# Nanobody design against a carboxymuconolactone decarboxylase family protein

The binder covers a mostly helical surface where hydrophobic side chains lie among acidic ones, with a loop along one edge. This surface belongs to a carboxymuconolactone decarboxylase family protein from the Terrabacteria group, possibly shown here as a single domain. All structures and outcomes below are computed, and none has been tested experimentally.

Target: MDNQGVIIMALIQLSENGTTPFQKLLGYNKDIMLSWSNLSESLETDNQLSSDLKEEIRSMLAQNHGCAYCKAKGKPSGKFTDEKSMICLGFVDVYMKLGTEIPDYILQTLNDHLTEAEMSELIAFITFTTCQQYFGAIMKLEV

Starting nanobody: DVQLQASGGGSVQAGGSLRLSCVASQNNIEFWPMGWYRQVPGSQRERVALIAAGRKSPAGSVEGRFTISRDNAKNSIYLQMNNLKPEDSAVYYCRADLGGEYWGQGTQVTVSS

Predicted structure:
Amino acid sequence: MDNQGVIIMALIQLSENGTTPFQKLLGYNKDIMLSWSNLSESLETDNQLSSDLKEEIRSMLAQNHGCAYCKAKGKPSGKFTDEKSMICLGFVDVYMKLGTEIPDYILQTLNDHLTEAEMSELIAFITFTTCQQYFGAIMKLEV
Amino acid sequence: DVQLQASGGGSVQAGGSLRLSCVASQNNIEFWPMGWYRQVPGSQRERVALIAAGRKSPAGSVEGRFTISRDNAKNSIYLQMNNLKPEDSAVYYCRADLGGEYWGQGTQVTVSS
Repeated sequence: MDNQGVIIMALIQLSENGTTPFQKLLGYNKDIMLSWSNLSESLETDNQLSSDLKEEIRSMLAQNHGCAYCKAKGKPSGKFTDEKSMICLGFVDVYMKLGTEIPDYILQTLNDHLTEAEMSELIAFITFTTCQQYFGAIMKLEV
Repeated sequence: DVQLQASGGGSVQAGGSLRLSCVASQNNIEFWPMGWYRQVPGSQRERVALIAAGRKSPAGSVEGRFTISRDNAKNSIYLQMNNLKPEDSAVYYCRADLGGEYWGQGTQVTVSS
């Protein structure tokens, strides 16, 4: 089957289920697609952490994870100047370089600036975003 | 047992420049949240600039004039201060935030009109 006639490029044919190209890659199993999309939406909206801060984090991660589709959604703005945001974004930089082998003093500094609820949400968002971007990268999803 | 040593203060005419240095006693400061603060007698310390991993944030009052930087090979952060004003006269301190606060000794900056 020839994919040269479509706007979207990917490793496999997009399914007929889902709204976005990313969802359509998952849509061969509707239960997986729906559960994945619901979690993504829950993590992306304003909650313990603002959606603006989380979009900055997403775009930072996208620069490094090899998903062209994810990267095309935007670059980091660099606009955050308050100390709490700077500590969160600095943690993302550490995460991108060291993965899960993060020095204790970095984790302690993060914990000193965040509530437990904020810490839980931050780490959940970072790790789920990594998961999504790896999926997009392996599937060769492009705009 | 973290020690920070700030230096580079001095006297300068308004419009001039100075560069402050802060040397850490430990290696591998690449990811340390660090910053520069300043204090005039009778006032609280005011944040001047913050660096956290790859992110830098000068305070609004000094934006465009002061730049924070880090040299990991020298275990140092710097504050480049340009277009200095008499209002910038203060004792400048460096800080590291490593699950607790660590402060260097201050270095005096005096800007004459």

Numbering is sequential along each chain and follows no antibody scheme. In the starting model, the binder's CDR1 lies against target I87, V94, K97, L98 and Y105. CDR2 runs from target T81 to D93 and reaches across to E56, while CDR3 meets target E83, Y105, T109 and H113. Every substitution is made in the binder, on the running best, which at first is the starting design.

## 1. F31H and R55K

Engineered into the running best, F31H and R55K are predicted to loosen binding sharply. Binder F31 originally rests against target V94, K97 and L98, while R55 lies along M60, M86 and L89 and forms a salt bridge with E56. The mutant cannot be placed reliably on the target. Lysine keeps the charge, so the more polar histidine on a greasy patch is the likelier, though unproven, cause.

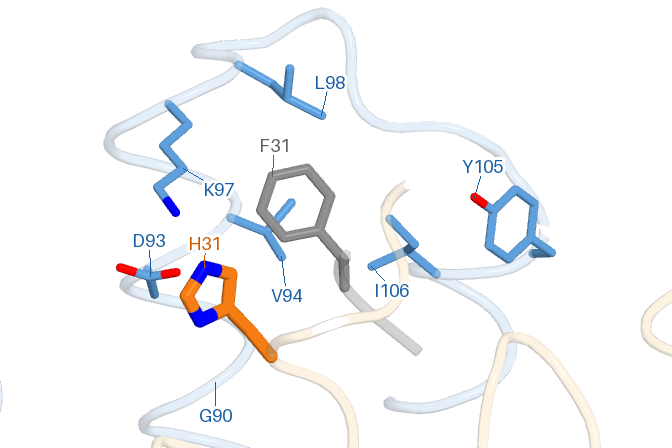
F31H near target V94, K97 and L98, with the old side chain gray, the new one orange and target residues blue. The close-ups each come from a single predicted structure, whose polar contacts are dashed; the text goes by what most predictions agree on, which may be fewer bonds.

## 2. N28Q, A53T and S57R

The N28Q, A53T, S57R mutant is expected to bind far more weakly than the running best. Beforehand, binder N28 grazes target Y105, A53 sits against G90 and D93, and S57 hydrogen-bonds to the T81 backbone. No dependable binding mode emerges afterward. All three side chains grow, so crowding is plausible, particularly where position 53 faces the helix at target G90.

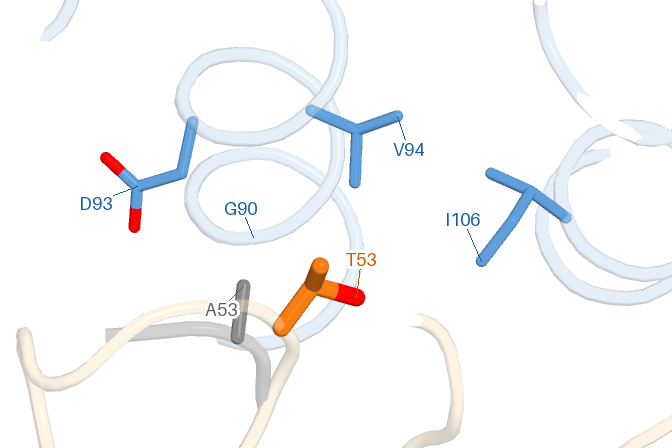
A53T near target G90, D93 and V94, with the mutant laid onto the earlier pose.

## 3. A52R and R55V

Applied to the running best, A52R and R55V strongly disfavor predicted binding. Binder A52 only brushes target M86, G90 and D93, and arginine may not fit in its place. Valine at 55 has neither the charge nor the reach to pair with target E56. The modelled complex is too uncertain to tell these explanations apart.

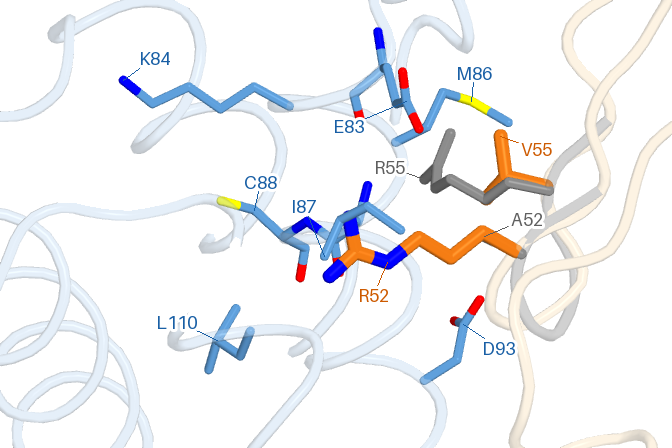
R55V and A52R, laid onto the earlier pose, near target M86, I87 and D93.

## 4. A53G and S57A

With A53G and S57A in place, the binder is predicted to outperform the running best. G53 touches target G90 and D93 more lightly than alanine does. A57 gives up the hydrogen bond to the target's T81 backbone but stays against T81 and M86. The contacts do not explain the gain, although smaller side chains may let CDR2 settle more comfortably. Both substitutions are carried forward.

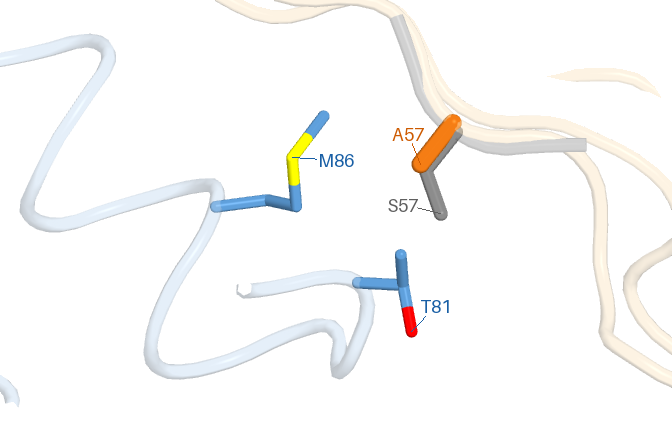
S57A beside target T81 and M86.

## 5. G54N, D97T and G99Y

The G54N, D97T, G99Y mutant is set against the running best, and its computed binding is far inferior. Binder N54 keeps the backbone hydrogen bond to target D93. T97 removes a negative charge near target E83 and D112 and bonds to H113, while Y99 meets Y105 and Q108. However, positions 97 and 99 both lose their backbone hydrogen bonds to target T109, which may outweigh the new contacts.

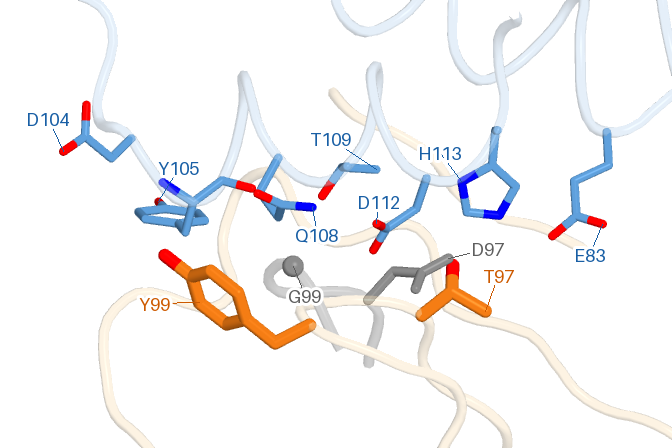
D97T and G99Y near target Y105, Q108, T109 and H113.

## 6. L50T and G53T

Introducing L50T and G53T is expected to loosen binding greatly, and the mutant finds no convincing placement. Threonine shortens the nonpolar side chain that binder L50 lays against target E83 and M86. It also puts a branched group at 53, facing target G90. Both mutants with T53 fare badly, which suggests limited room, but neither isolates it.

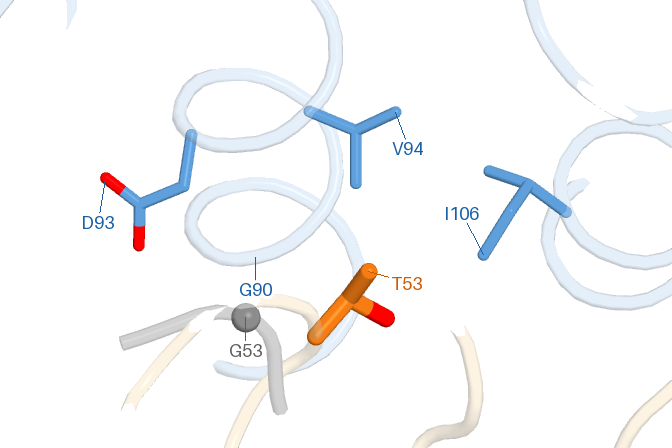
G53T facing target G90 and D93, with the mutant laid onto the earlier pose.

## 7. F31Y and D97Y

The F31Y, D97Y mutant is predicted to bind more strongly than the running best. Binder Y31 stays on target V94 and L98. Y97 replaces an acid close to target E83 and D112 with a ring that lies against I87 and H113 and hydrogen-bonds to E83, keeping the backbone bond to T109. Binder Y37 also bonds to E83, though E30 loses its salt bridge with target K97. Relief of charge repulsion plausibly contributes, and both substitutions are kept.

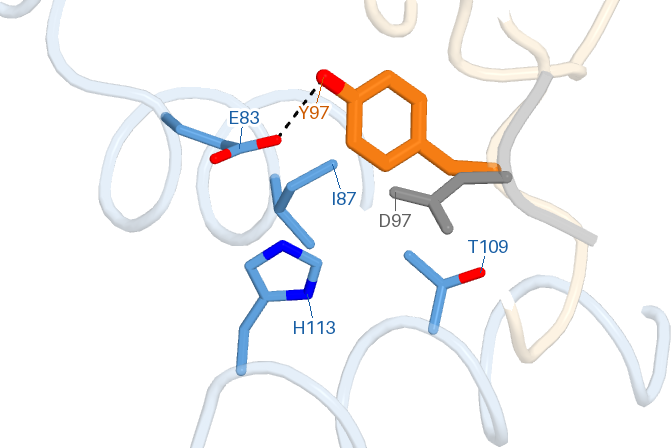
D97Y among target E83, I87, T109 and H113.

## 8. W32F and A57L

Together, W32F and A57L heavily disfavor binding in the model. Binder F32 still meets target Y105, and L57 still meets T81 and M86. Elsewhere, binder P33 leaves target I87 and I106, and R47 loses a hydrogen bond to the T81 backbone. The smaller ring or the bulkier leucine may alter how the loops sit, but the direct contacts offer little explanation.

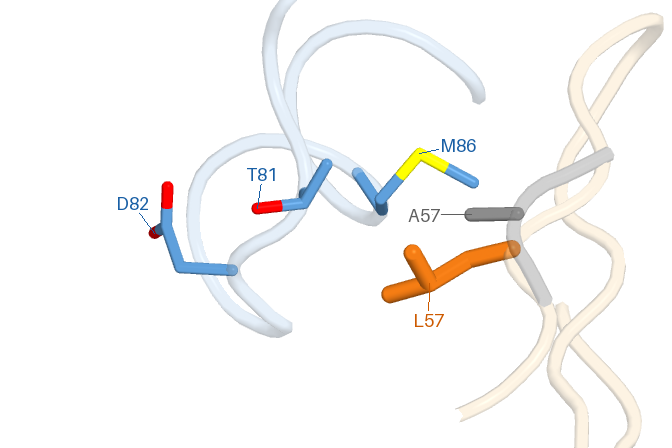
A57L beside target T81, D82 and M86.

## 9. Y31S and Y97H

Carrying Y31S and Y97H, the binder is predicted to underperform the running best by a wide margin. Serine is too small to cover target V94 and L98 as binder Y31 does, and histidine may not reproduce the reach of Y97 toward E83 and I87. With no trustworthy model of this complex, both explanations remain inferences.

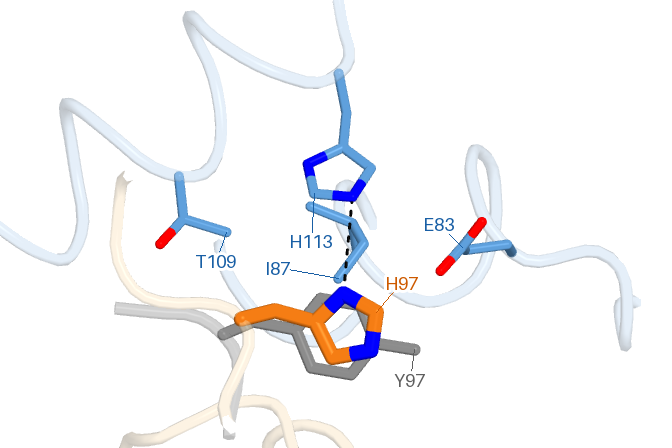
Y97H near target E83, I87, T109 and H113.

## 10. G54S, K56T and L98K

Compared with the running best, the G54S, K56T, L98K mutant has superior predicted binding. Binder S54 retains the backbone hydrogen bond to target D93 and adds a side-chain bond to it. T56, like the lysine it replaces, only skims target M86, and K98 takes over leucine's contact with Y105. Nearby, binder Y31 gains target I106 and Y97 bonds to H113. The serine hydroxyl is an attractive explanation, but it is not tested alone. All three substitutions enter the running best.

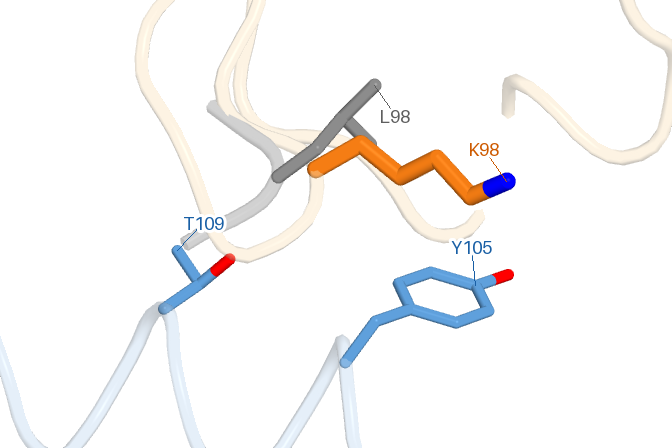
L98K beside target Y105 and T109.

## 11. T56I, K98R and G99S

Built into the running best, T56I, K98R and G99S loosen predicted binding considerably. Binder position 56 remains peripheral, but R98 leaves target Y105 and only grazes T109 and H113. S99 bonds to target D112 in place of glycine's backbone bonds to Y105 and T109. CDR3 appears to lose its close fit along this helix.

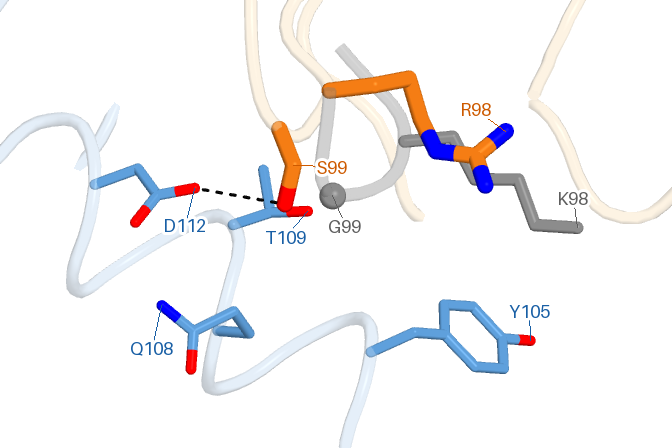
G99S and K98R near target Y105, T109 and D112.

## 12. L50Y and G99L

The L50Y, G99L mutant is expected to bind much more weakly than the running best. Binder Y50 keeps contact with target E83 and M86 and hydrogen-bonds to E83, while Y37 loses its own bond to that residue. L99 rests on target Y105 and Q108 but forfeits the backbone bonds of glycine. Tyrosine, serine and leucine at 99 all lose the T109 bond, suggesting that a side chain here interferes with close approach.

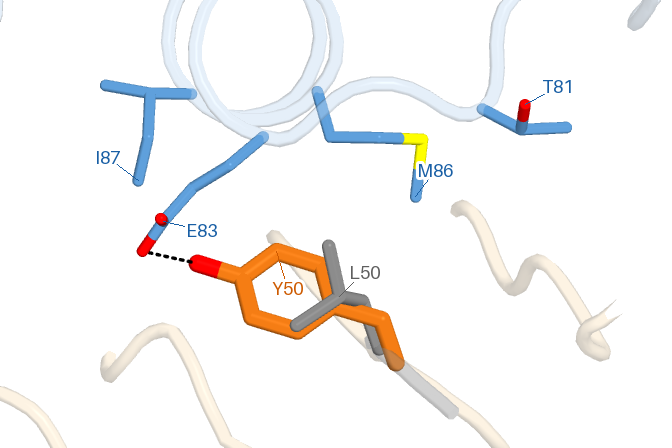
L50Y near target E83, M86 and I87.

## 13. R55K and Y97A

Applied to the running best, R55K and Y97A are about binding-neutral in the prediction. Binder K55 preserves the salt bridge with target E56 and the contacts with M60, M86 and L89. A97 loses the ring's contacts but makes a backbone bond to target T109, and binder R95 picks up H113. The ring therefore seems dispensable here. Tolerance of lysine also points toward F31H as the problem in mutant 1, although the backgrounds differ. The running best is unchanged.

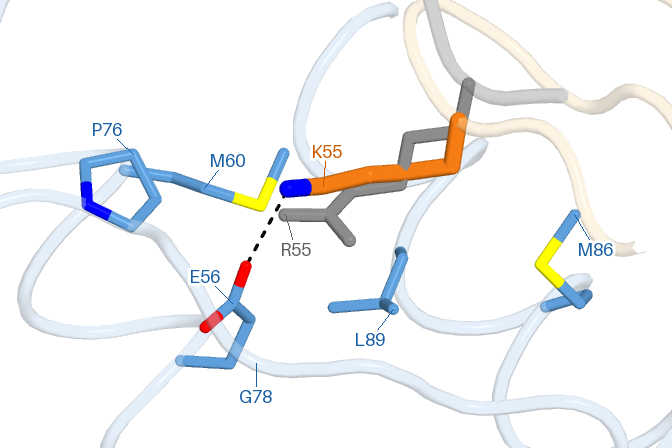
R55K near target E56, M60, M86 and L89.

## 14. Y31S and S54V

With Y31S and S54V in place, predicted binding falls far below that of the running best. Binder Y31 covers target V94, K97, L98 and I106, whereas serine makes only glancing contacts. V54 keeps the backbone bond to target D93 but has no hydroxyl to offer it. Either loss could matter, and both mutants with S31 are consistent with a need for a large side chain there.

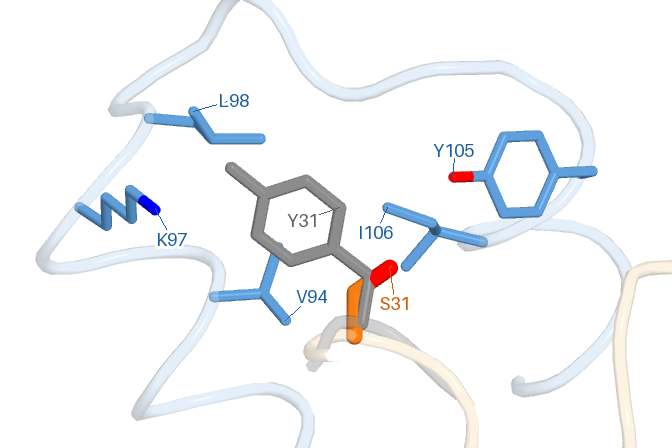
Y31S near target V94, K97, L98 and I106.

## 15. E30Q, L50D and S54T

The E30Q, L50D, S54T mutant proves far inferior to the running best in computed binding, and its position on the target is unresolved. Glutamine removes the charge that pairs binder E30 with target K97. Aspartate at 50 would put an acid beside target E83 and the nonpolar M86, a likely mismatch. T54 keeps a hydroxyl for target D93 but adds a branch.

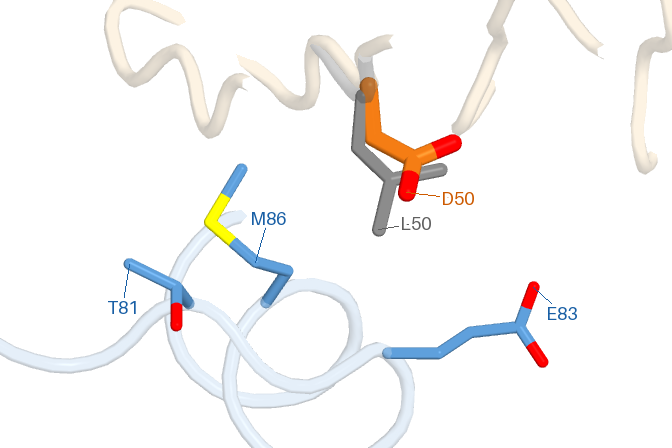
L50D near target T81, E83 and M86, with the mutant laid onto the earlier pose.

## 16. Y31F and S54F

Engineered into the running best, Y31F and S54F are predicted to loosen binding. Binder F31 holds target V94, K97 and L98 but loses I106. F54 leans on target D93 and retains the backbone bond, without serine's side-chain bond. A new salt bridge from binder R55 to D93 apparently does not compensate. The drop is milder than in mutant 14, possibly because a ring remains at 31.

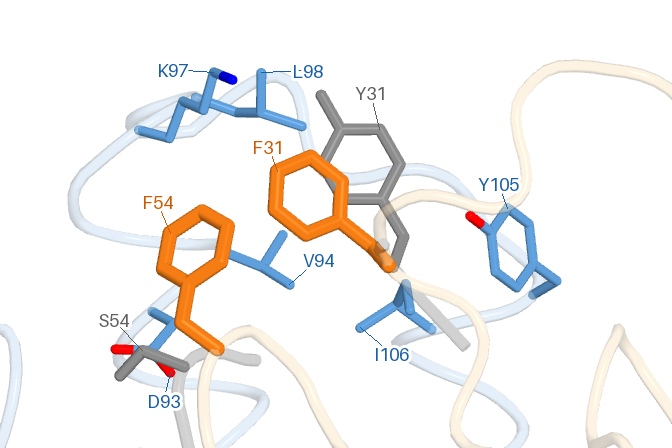
Y31F and S54F near target D93, V94, K97 and L98.

## 17. Y31I, L50D and R55Y

The Y31I, L50D, R55Y mutant is expected to bind far less well than the running best. The binder shifts, moving I31 off target V94, K97 and L98 toward G90, I106 and T109. D50 scarcely reaches target T81 and M86. Y55 hydrogen-bonds to target E56 and the backbone of G78, K79 and F80, but cannot form a salt bridge. These new bonds seem a poor exchange for the original fit.

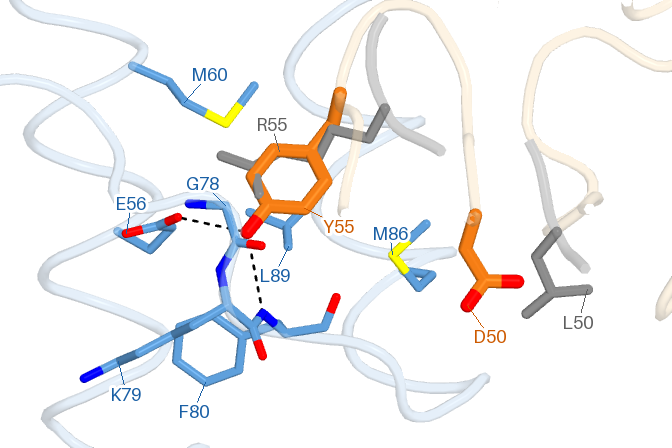
R55Y and L50D near target E56, G78, F80 and M86.

## 18. L50H and R55G

In combination, L50H and R55G strongly disfavor predicted binding, leaving no credible arrangement of the complex. Histidine replaces the binder's leucine with a more polar ring beside target E83 and M86. Glycine removes the entire side chain that spans target M60, M86 and L89 and pairs with E56. That is probably costly, though its effect is not isolated.

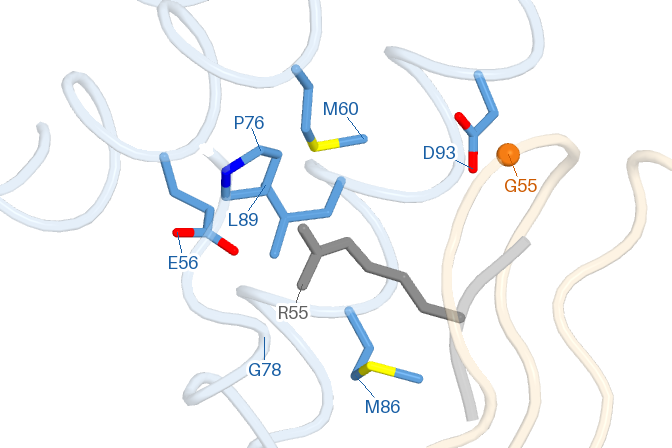
R55G near target E56, M60, M86 and L89, with the mutant laid onto the earlier pose.

## The resulting design and what this surface favors

The best design overall is mutant 10, which combines F31Y, A53G, G54S, K56T, S57A, D97Y and L98K. It is predicted to bind far better than the starting nanobody, and its interface is modelled with confidence.

Final nanobody: DVQLQASGGGSVQAGGSLRLSCVASQNNIEYWPMGWYRQVPGSQRERVALIAGSRTAPAGSVEGRFTISRDNAKNSIYLQMNNLKPEDSAVYYCRAYKGGEYWGQGTQVTVSS

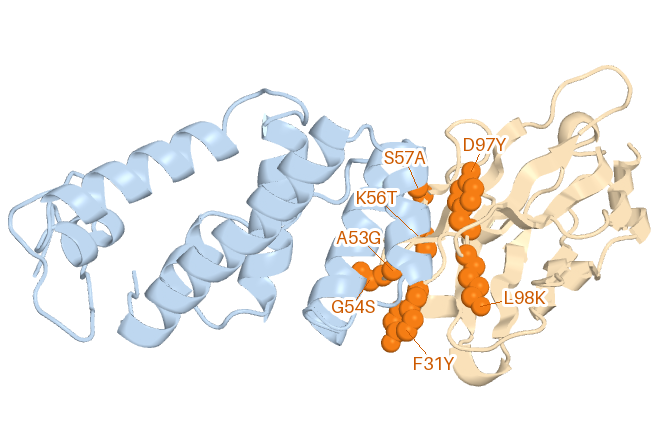
The final complex, with the target pale blue, the binder pale orange and side chains that differ from the start as orange spheres.

Because every mutant changes several residues, preferences at single positions are inferred. In CDR1, the predictions favor a large aromatic residue at binder 31 over target V94, K97, L98 and I106. The best design flanks it with E30, paired with target K97, and W32, resting on Y105.

In CDR2, they favor a long, positive side chain at 55, arginine or lysine, that crosses target M60, M86 and L89 to reach E56. Leucine suits binder 50 beside target M86, small residues suit 52, 53 and 57, and serine at 54 offers a hydroxyl to target D93.

In CDR3, they favor glycine at 99 for backbone bonding to target Y105 and T109, with lysine or leucine at 98 against Y105. Position 97 accommodates tyrosine or, alongside K55, alanine. Target E83 is met by binder R95 and the framework residue Y37.

The predictions argue against acids near target E83 and D112, bulk facing G90, small or polar replacements for the ring at binder 31, loss of the charge at 55, and side-chain contacts at 99 gained at the expense of backbone hydrogen bonds.